The target is nucleoside 2-deoxyribosyltransferase from Aeromonas, possibly one domain of it.

Target sequence: MKKVFIVVPFNQLVDTQLPRYLVRELLLKREGSLVLNPAVLPLGLEESEYAKICMALLSIAQEVHFLPGWESDRVSRALHAMAQTGEQVIHLDGLVSVSASHVERGCYEQES

Starting antibody Fv, heavy chain (HC) and light chain (LC), each numbered straight along the chain shown: VH: EVQLVESGGGLVQPGGSLRLSCAASEFTVSDHVMSWVRQAPGKGLEWVSVIFTSEVTEYADSVKGRFTISRDSSKNTLYLQMNSLRAEDTAVYYCARSLFLYLLEYWGQGTLVTVSS VL: DIQMTQPPSPLFASVGDRVTITCRASQSVYEALAWYQQKPGKAPKLLIYKAKKLQSGVPSRFSGSGSETEFTLTISSLQPDDFATYYCQQNLIDPITFGQGTKVEIK

This is the structural model for those sequences.
């Protein structure tokens, strides 16, 4: 069962944005994935605490998904940096890219 | 080959303003994460600012509120608007293209900014 | 903010020496660590990323090791072209920070 981590931008997470992450989880579960969705974490943790939890989730995931707006969140950017130099398959807004451990220009987004 | 050419450096008085340009060739600036990094004479490297492909920007605390990173896709050029300049801003300013986020693969030659009365 | 510390500079060495440069992070950066080489009057050049992966075109005498907070750049047999200043950089989280540099000078 493929382990998929959904990146959540906690500094921007509000009630109107939460459904995006819950819907993504449901779609991935329907495809047979084991979903690591930190949207269930309480709001109000320190940034470093979210980072610590999410780095652990990333470390066990085989695939990591970023939804629109992730670049505005400092922790989400750090998770992307780790994923780019790691072994995870990166999914950006429905695009798939190879991990940036295969370091090529423009490789963090799927080429069409 | 990828080339980055900085310009716009020079001598400016404290409190003054200056706009640096970074002309890019062989790639489209707006498709890449771009950064400014500076180096005071005889000193180490200090990250200044980044602009992501989404147009999100971030700044070092030492320049936040005074410097603005931007780009113009029609001119394929990255900019750094520097306001309220101080003596500690004296440095060679490099523009750099990230291989990925903060990995700085390609660097320009740098342009010197001197803030002195 | 994550502070990157390199030991005092300069480091004196002769051609053919094994040169080791260390870098310490104030908190874990996992493997998000890069090494840059800079020669006088020139821009830095990326050597190593992800602590130990060699950038394309970099000679195999360069290698990196370490993780979390302790990192090492090694030049297995110093060549004349290797006299330069070496910076480590954590590239995990902004503000992106560099070590103060270690200058390798001829003995």
């Amino acid at each position: 069962m493929k382990k998929v981590f959904i990146v959540v931008p906690f500094n921007q997470l509000v009630d109107t944005q939460l459904p995006r992450y819950l819907v993504r989880e449901l779609l991935l579960k329907r495809e047979g994935s084991l979903v690591l969705n930190p949207a269930v974490l309480p709001l109000g943790l320190e940034e470093s605490e979210y980072a610590k939890i999410c780095m652990a989730l990333l470390s066990i995931a085989q695939e990591v998904h970023f939804l629109p707006g992730w670049e505005s969140d400092r922790v989400s950017r750090a998770l992307h940096a780790m994923a780019q130099t790691g072994e995870q398959v990166i999914h950006l807004d429905g695009l798939v890219s190879v991990s940036a451990s295969h370091v090529e220009r423009g490789c963090y987004e799927q080429e069409s | 080959e990828v080339q980055l050419v900085e310009s716009g450096g020079g001598l400016v008085q404290p409190g003054g303003s200056l706009r640096l340009s970074c002309a890019a060739s062989e790639f489209t600036v707006s498709d890449h994460v771009m950064s400014w990094v500076r180096q005071a004479p005889g000193k180490g490297l200090e990250w200044v600012s980044v602009i992501f492909t989404s147009e999100v920007t971030e700044y070092a605390d030492s320049v936040k509120g005074r410097f603005t990173i931007s780009r113009d896709s029609s001119k394929n050029t990255l900019y750094l608007q520097m306001n309220s300049l101080r003596a500690e801003d004296t440095a060679v300013y490099y523009c750099a293209r990230s291989l990925f986020l903060y990995l700085l693969e390609y660097w320009g030659q740098g342009t010197l900014v001197t803030v002195s009365s | 903010d994550i502070q990157m510390t390199q030991p005092p500079s300069p480091l004196f060495a002769s051609v053919g020496d094994r040169v080791t440069i260390t870098c310490r992070a104030s908190q874990s950066v996992y493997e998000a660590l890069a090494w840059y080489q800079q020669k006088p009057g020139k821009a830095p050049k990326l050597l190593i990323y992800k602590a130990k992966k060699l950038q394309s075109g970099v000679p195999s005498r360069f290698s990196g090791s370490g993780s979390e907070t302790e990192f090492t750049l090694t030049i297995s047999s110093l060549q004349p072209d290797d006299f330069a200043t070496y910076y480590c950089q954590q590239n995990l989280i902004d503000p992106i920070t560099f070590g103060q540099g270690t200058k390798v000078e001829i003995k």

The structures and the effects on binding described here are all computed, not measured, and any of them could be wrong.

Trial 1 makes the mutation LC I93E in the starting design. I93 sits in CDR-L3, where its greasy side chain lies against R74 and A78 of the target. The predicted effect is strongly negative, and the starting design remains the best design so far. The model can't place E93 with any confidence. A likely reason is that a charged side chain is a poor substitute for a greasy one beside A78, even with R74 close by.

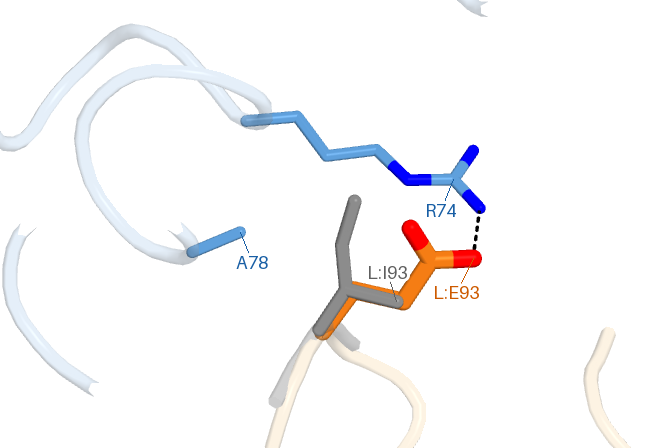
Close-up of LC I93E with the target's R74 and A78; the old side chain is gray, the new one orange and the target's residues blue. These views use one predicted model apiece and draw its polar contacts as dashes; a bond that most other predictions lack is treated as absent in the text.

Trial 2 turns to CDR-H2 with HC E58N, again in the starting design. E58 forms a salt bridge with the target's R77. The mutant is expected to be a weaker binder, so the starting design is kept. N58 has no reliable placement either. Asparagine is neutral and can't form that salt bridge, which may account for the loss.

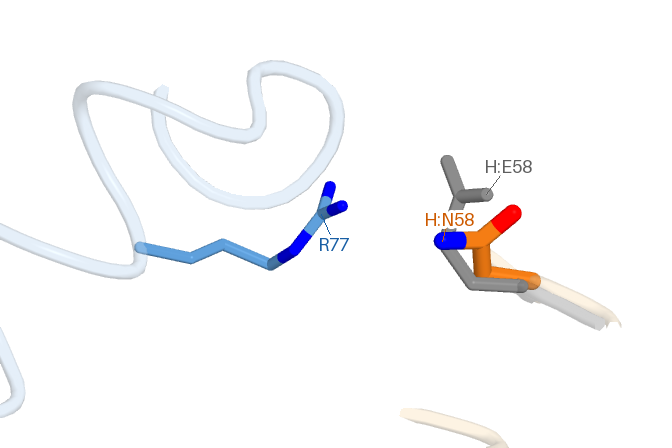
Close-up of HC E58N with the target's R77.

Trial 3 is HC Y106R, late in CDR-H3. Y106 has no lasting contact with the target. The predicted effect is neutral, and the mutation is not carried forward. R106 makes no lasting contact either, although the modelled pose moves somewhat. A side chain that isn't engaged before or after the change probably has little to add or lose.

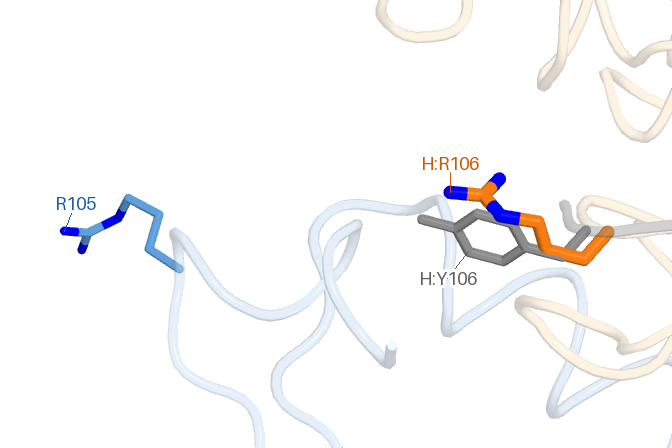
Close-up of HC Y106R with the target's R105.

Trial 4 reverses a charge in CDR-L1 with LC E31K. E31 only grazes the target's M82. This time the predicted effect is positive, and the E31K design becomes the best design so far. K31 now rests against the target's T85. The pose shifts too, and the neighbouring LC K50 moves its hydrogen bond from the backbone of T85 to the backbone of Q84, while also touching Q84's side of the helix. The gain may come from the new contact at T85, though the shift in pose makes that uncertain.

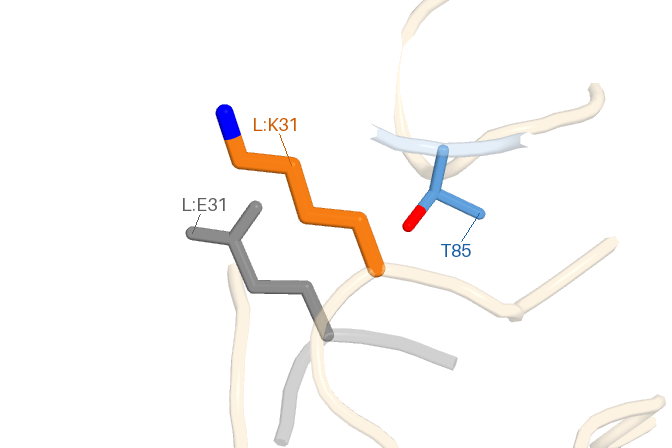
Close-up of LC E31K with the target's T85.

Trial 5 is HC F52V, made in the E31K design. F52, in CDR-H2, lies against E71 and R77 of the target. The mutant is expected to be a much weaker binder, and the best design so far doesn't change. No trustworthy position emerges for V52. Valine is smaller and has no aromatic ring, so it probably can't cover the same surface.

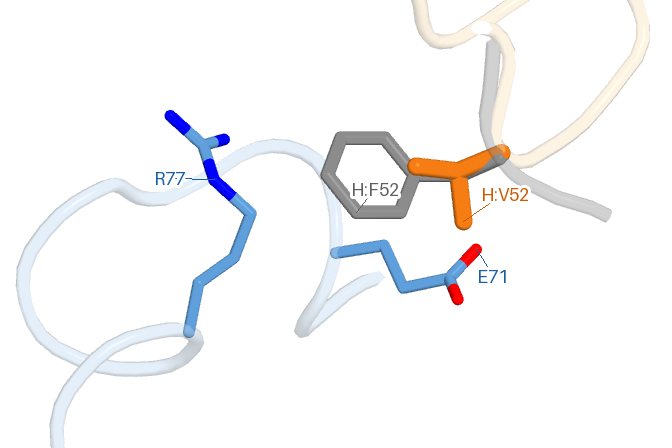
Close-up of HC F52V, laid onto the earlier design's pose, with the target's E71 and R77.

Trial 6 combines three heavy-chain mutations: F52D and V56L in CDR-H2, and F100S in CDR-H3. Before the change, F52 covers E71 and R77, V56 touches S72, and F100 lies on Q84. The predicted effect is strongly negative, so none of the three is kept. The model is unsure where any of the new side chains goes. F52D again removes the aromatic ring, and also puts a negative charge near the target's E71, but the trial can't separate its share from that of the other two.

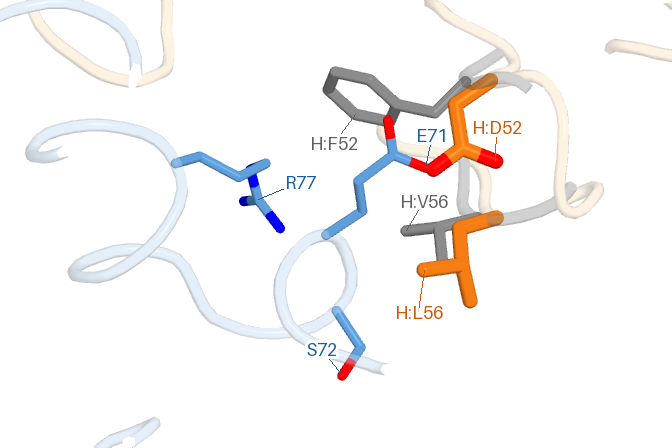
Close-up of HC V56L and HC F52D, laid onto the earlier design's pose, with the target's E71, S72 and R77.

Trial 7 is LC Y30F in CDR-L1. Y30 lies against two methionines of the target, M55 and M82. The predicted effect is about nil, and Y30 stays in the best design so far. F30 keeps both methionine contacts. The two side chains differ only by a hydroxyl, which seems to matter little against such greasy neighbours.

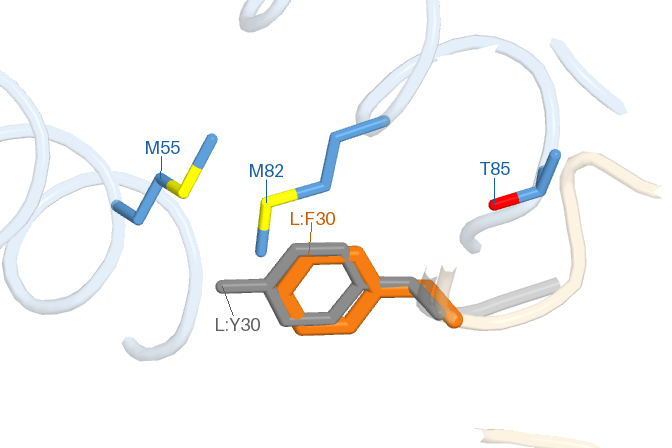
Close-up of LC Y30F with the target's M55, M82 and T85.

Trial 8 brings together HC D31N in CDR-H1, HC F100Y in CDR-H3 and LC D94Y in CDR-L3. D31 has no lasting contact and F100 touches Q84. D94 does more: its backbone hydrogen-bonds to R74, and its side chain forms salt bridges with R74 and R77. The triple mutant is expected to be a much weaker binder and is dropped. None of the three new residues has a dependable placement. Losing the negative charge at position 94, next to two arginines, is a plausible contributor, but the trial doesn't isolate it.

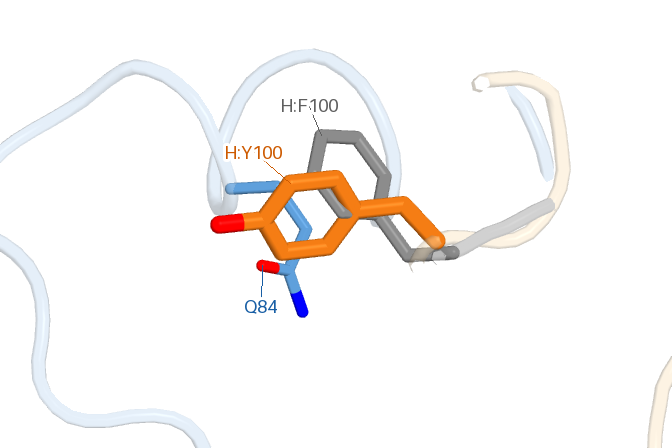
Close-up of HC F100Y, laid onto the earlier design's pose, with the target's Q84.

Trial 9 is also a triple, all in the heavy chain: D31N, V56G and Y102Q. D31 is unengaged, V56 touches S72, and Y102 comes only lightly near R77. The predicted effect is strongly negative, and the E31K design stays on top. N31 now brushes the target's G106, while G56 and Q102 hold nothing. The pose shifts, with HC T53 gaining a hydrogen bond to E71 as HC S54 loses one. Glycine has no side chain to reach S72, which may be part of the cost, but the blame can't be divided among the three.

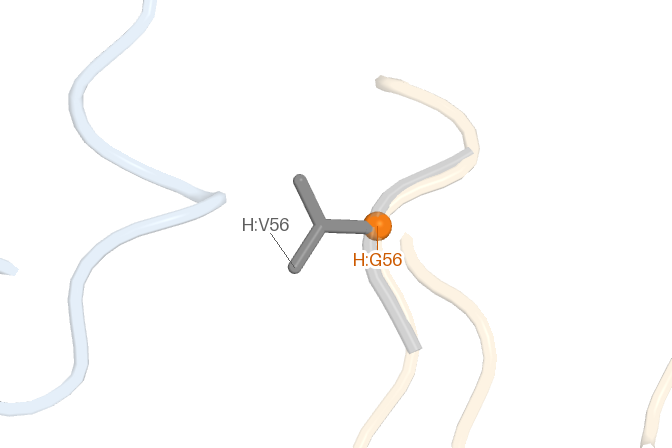
Close-up of HC V56G, with the old binder laid onto the new pose; no target residue is close enough to be drawn.

Trial 10 returns to the same CDR-H2 position with HC V56P alone. V56 still touches S72. The predicted effect is close to zero, so valine is kept. P56 holds the S72 contact, and T53 gains hydrogen bonds to E71 from both its backbone and its side chain. Proline is compact and nonpolar like valine, which fits the even result; why the added hydrogen bonds bring no predicted gain isn't clear from the contacts.

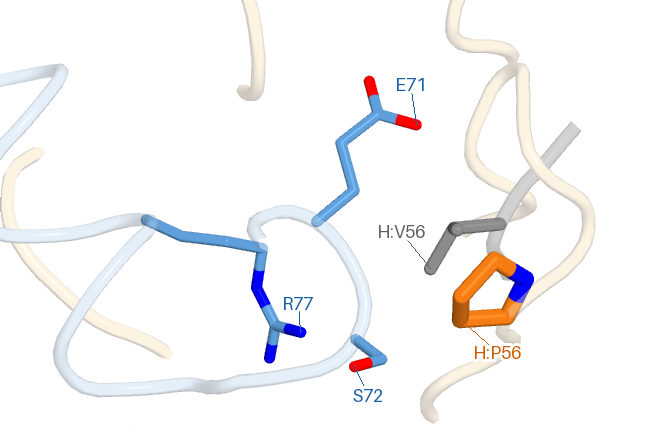
Close-up of HC V56P with the target's E71, S72 and R77.

Trial 11 tests HC F100Y by itself. F100, in CDR-H3, lies on the target's Q84. The mutant is expected to be a stronger binder, and F100Y joins E31K in the best design so far. Y100 stays on Q84, and the pose shifts. The added hydroxyl may suit a polar neighbour such as glutamine, although the model shows no new hydrogen bond to confirm it.

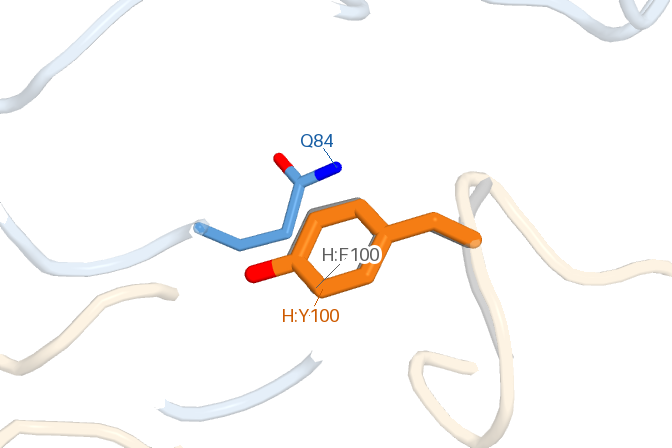
Close-up of HC F100Y, with the old binder laid onto the new pose, and the target's Q84.

Trial 12 is LC D94L. In the current best design, D94 packs against R74, hydrogen-bonds to it through its backbone, and forms salt bridges with R74 and R77. The predicted effect is negative, and aspartate stays. L94 merely grazes R77. Elsewhere, HC T53 gains a hydrogen bond to E71 and HC Y102 one to R77, while HC L101 loses A81, LC K50 loses its packing on Q84, and LC I93 loses R74. Leucine has no charge to pair with the arginines, and the new hydrogen bonds apparently don't make up for that.

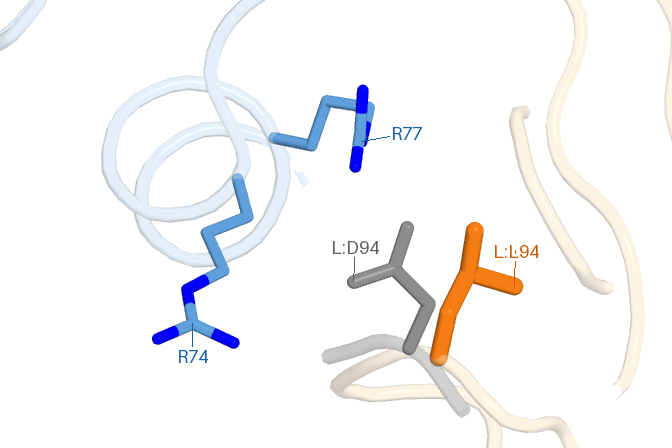
Close-up of LC D94L with the target's R74 and R77.

Trial 13 changes three light-chain residues: Y30F in CDR-L1, K50N in CDR-L2 and I96T in CDR-L3. Y30 lies on M55 and M82, K50 hydrogen-bonds to the backbone of Q84 and touches Q84 and T85, and I96 has no lasting contact. The predicted effect is positive, and all three mutations are carried forward. F30 keeps its methionines, N50 keeps the hydrogen bond and the T85 contact, and T96 remains unengaged. The pose shifts so that HC Y100 also reaches A81, while LC I93 lets go of R74 and A78 and LC D94 no longer packs on R74. Y30F alone was neutral in trial 7, but the gain can't be assigned to any one of the three.

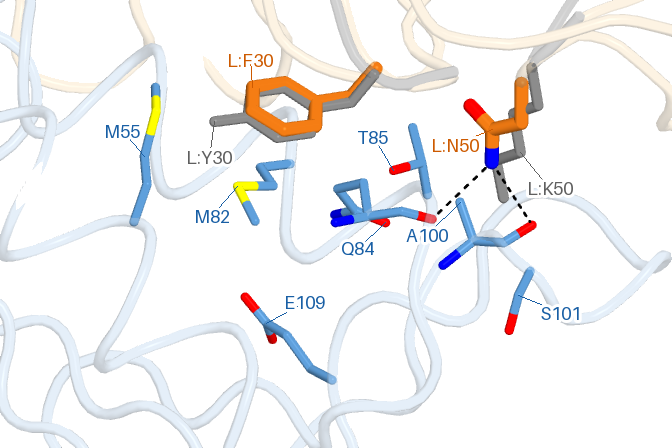
Close-up of LC K50N and LC Y30F with the target's M55, M82, Q84, T85, A100, S101 and E109.

Trial 14 combines HC T53R, HC Y100W and LC D94W. T53 barely meets E71, Y100 lies on A81 and Q84, and D94 now has a salt bridge with R77 only. The triple mutant is expected to be a much weaker binder, and the trial 13 design stands. None of the new side chains is placed reliably. Tryptophan at position 94 can't replace the lost negative charge, but the two bulky changes in the heavy chain could matter as well.

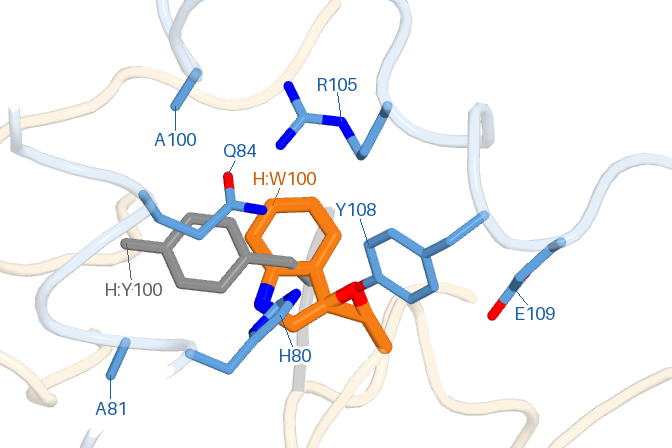
Close-up of HC Y100W with the target's H80, A81, Q84, A100, R105, Y108 and E109.

Trial 15 repeats HC E58N, now in the trial 13 design. E58 packs against R77 and forms a salt bridge with it. The predicted effect is neutral, so E58 remains. N58 only skims R77, and LC L92 loses M82. The same mutation was predicted to be harmful in trial 2, so the value of this salt bridge seems to depend on the rest of the design; the contacts don't show why.

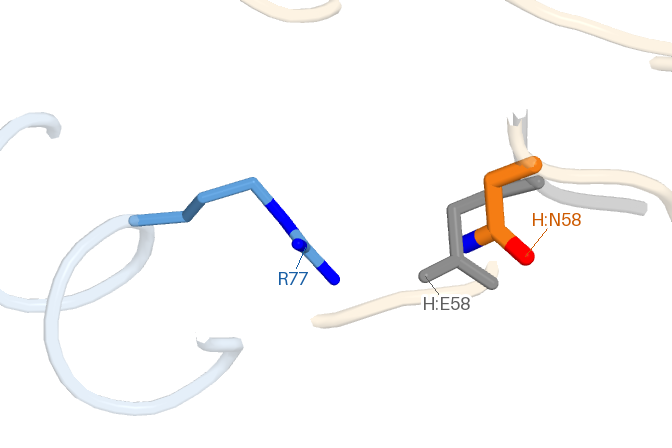
Close-up of HC E58N with the target's R77.

Trial 16 joins HC L99I in CDR-H3, LC K31Q in CDR-L1 and LC L92V in CDR-L3. L99 has no lasting contact, K31 rests on T85, and L92 lies on A78 and M82. The predicted effect is negative, and nothing is carried forward. Q31 keeps T85, I99 stays unengaged, and V92 trades M82 for A81. Valine's smaller side chain may fill the space near M82 less well, but the three changes were not tested apart.

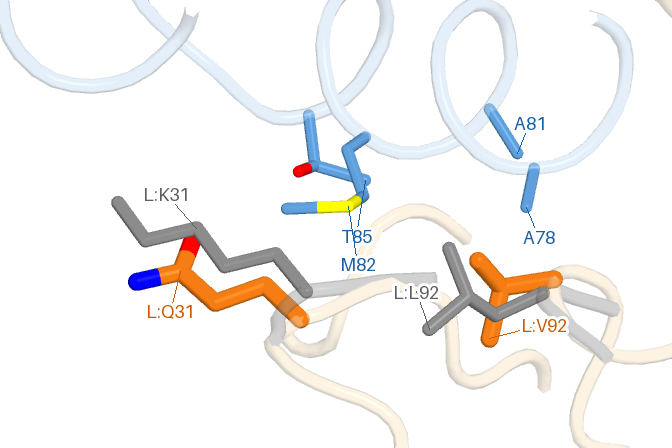
Close-up of LC L92V and LC K31Q with the target's A78, A81, M82 and T85.

The best design overall is therefore the one from trial 13, which carries LC E31K, HC F100Y, LC Y30F, LC K50N and LC I96T. It is expected to be a far stronger binder than the starting design.

Final design, HC and LC: VH: EVQLVESGGGLVQPGGSLRLSCAASEFTVSDHVMSWVRQAPGKGLEWVSVIFTSEVTEYADSVKGRFTISRDSSKNTLYLQMNSLRAEDTAVYYCARSLYLYLLEYWGQGTLVTVSS VL: DIQMTQPPSPLFASVGDRVTITCRASQSVFKALAWYQQKPGKAPKLLIYNAKKLQSGVPSRFSGSGSETEFTLTISSLQPDDFATYYCQQNLIDPTTFGQGTKVEIK

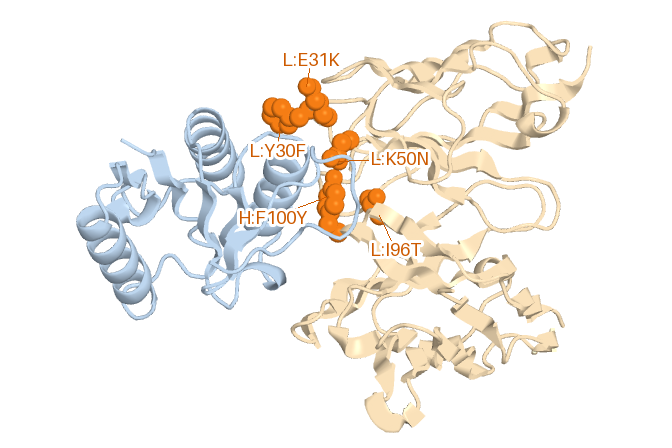
The whole final complex, target pale blue and binder pale orange, with the side chains that differ from the start as orange spheres.

The predictions favor a binder that matches the mixed character of this helical surface. Around the target's E71 and R77, HC position 52 wants a large aromatic side chain: valine alone was predicted to be very costly, and aspartate fared no better, though in company. HC S54 hydrogen-bonds to E71 and was never varied. HC position 56 needs something small and nonpolar on S72; valine and proline look equivalent, while glycine and leucine appeared only in poor combinations. The target's arginines favor a negative charge at LC position 94, where leucine alone was unfavorable and both aromatic replacements sat in failed triples. A negative charge at HC position 58 is helpful in one setting and dispensable in another.

Toward A78, A81 and M82, the surface calls for greasy side chains. HC L101 and LC L92 supply them, LC position 30 accepts either tyrosine or phenylalanine, and glutamate at LC position 93 is best avoided. Near Q84 and T85, polar side chains do well: tyrosine at HC position 100, lysine at LC position 31, and asparagine at LC position 50, the last supported only as part of a triple. Tryptophan at HC position 100 remains doubtful, since it was tried only alongside other changes.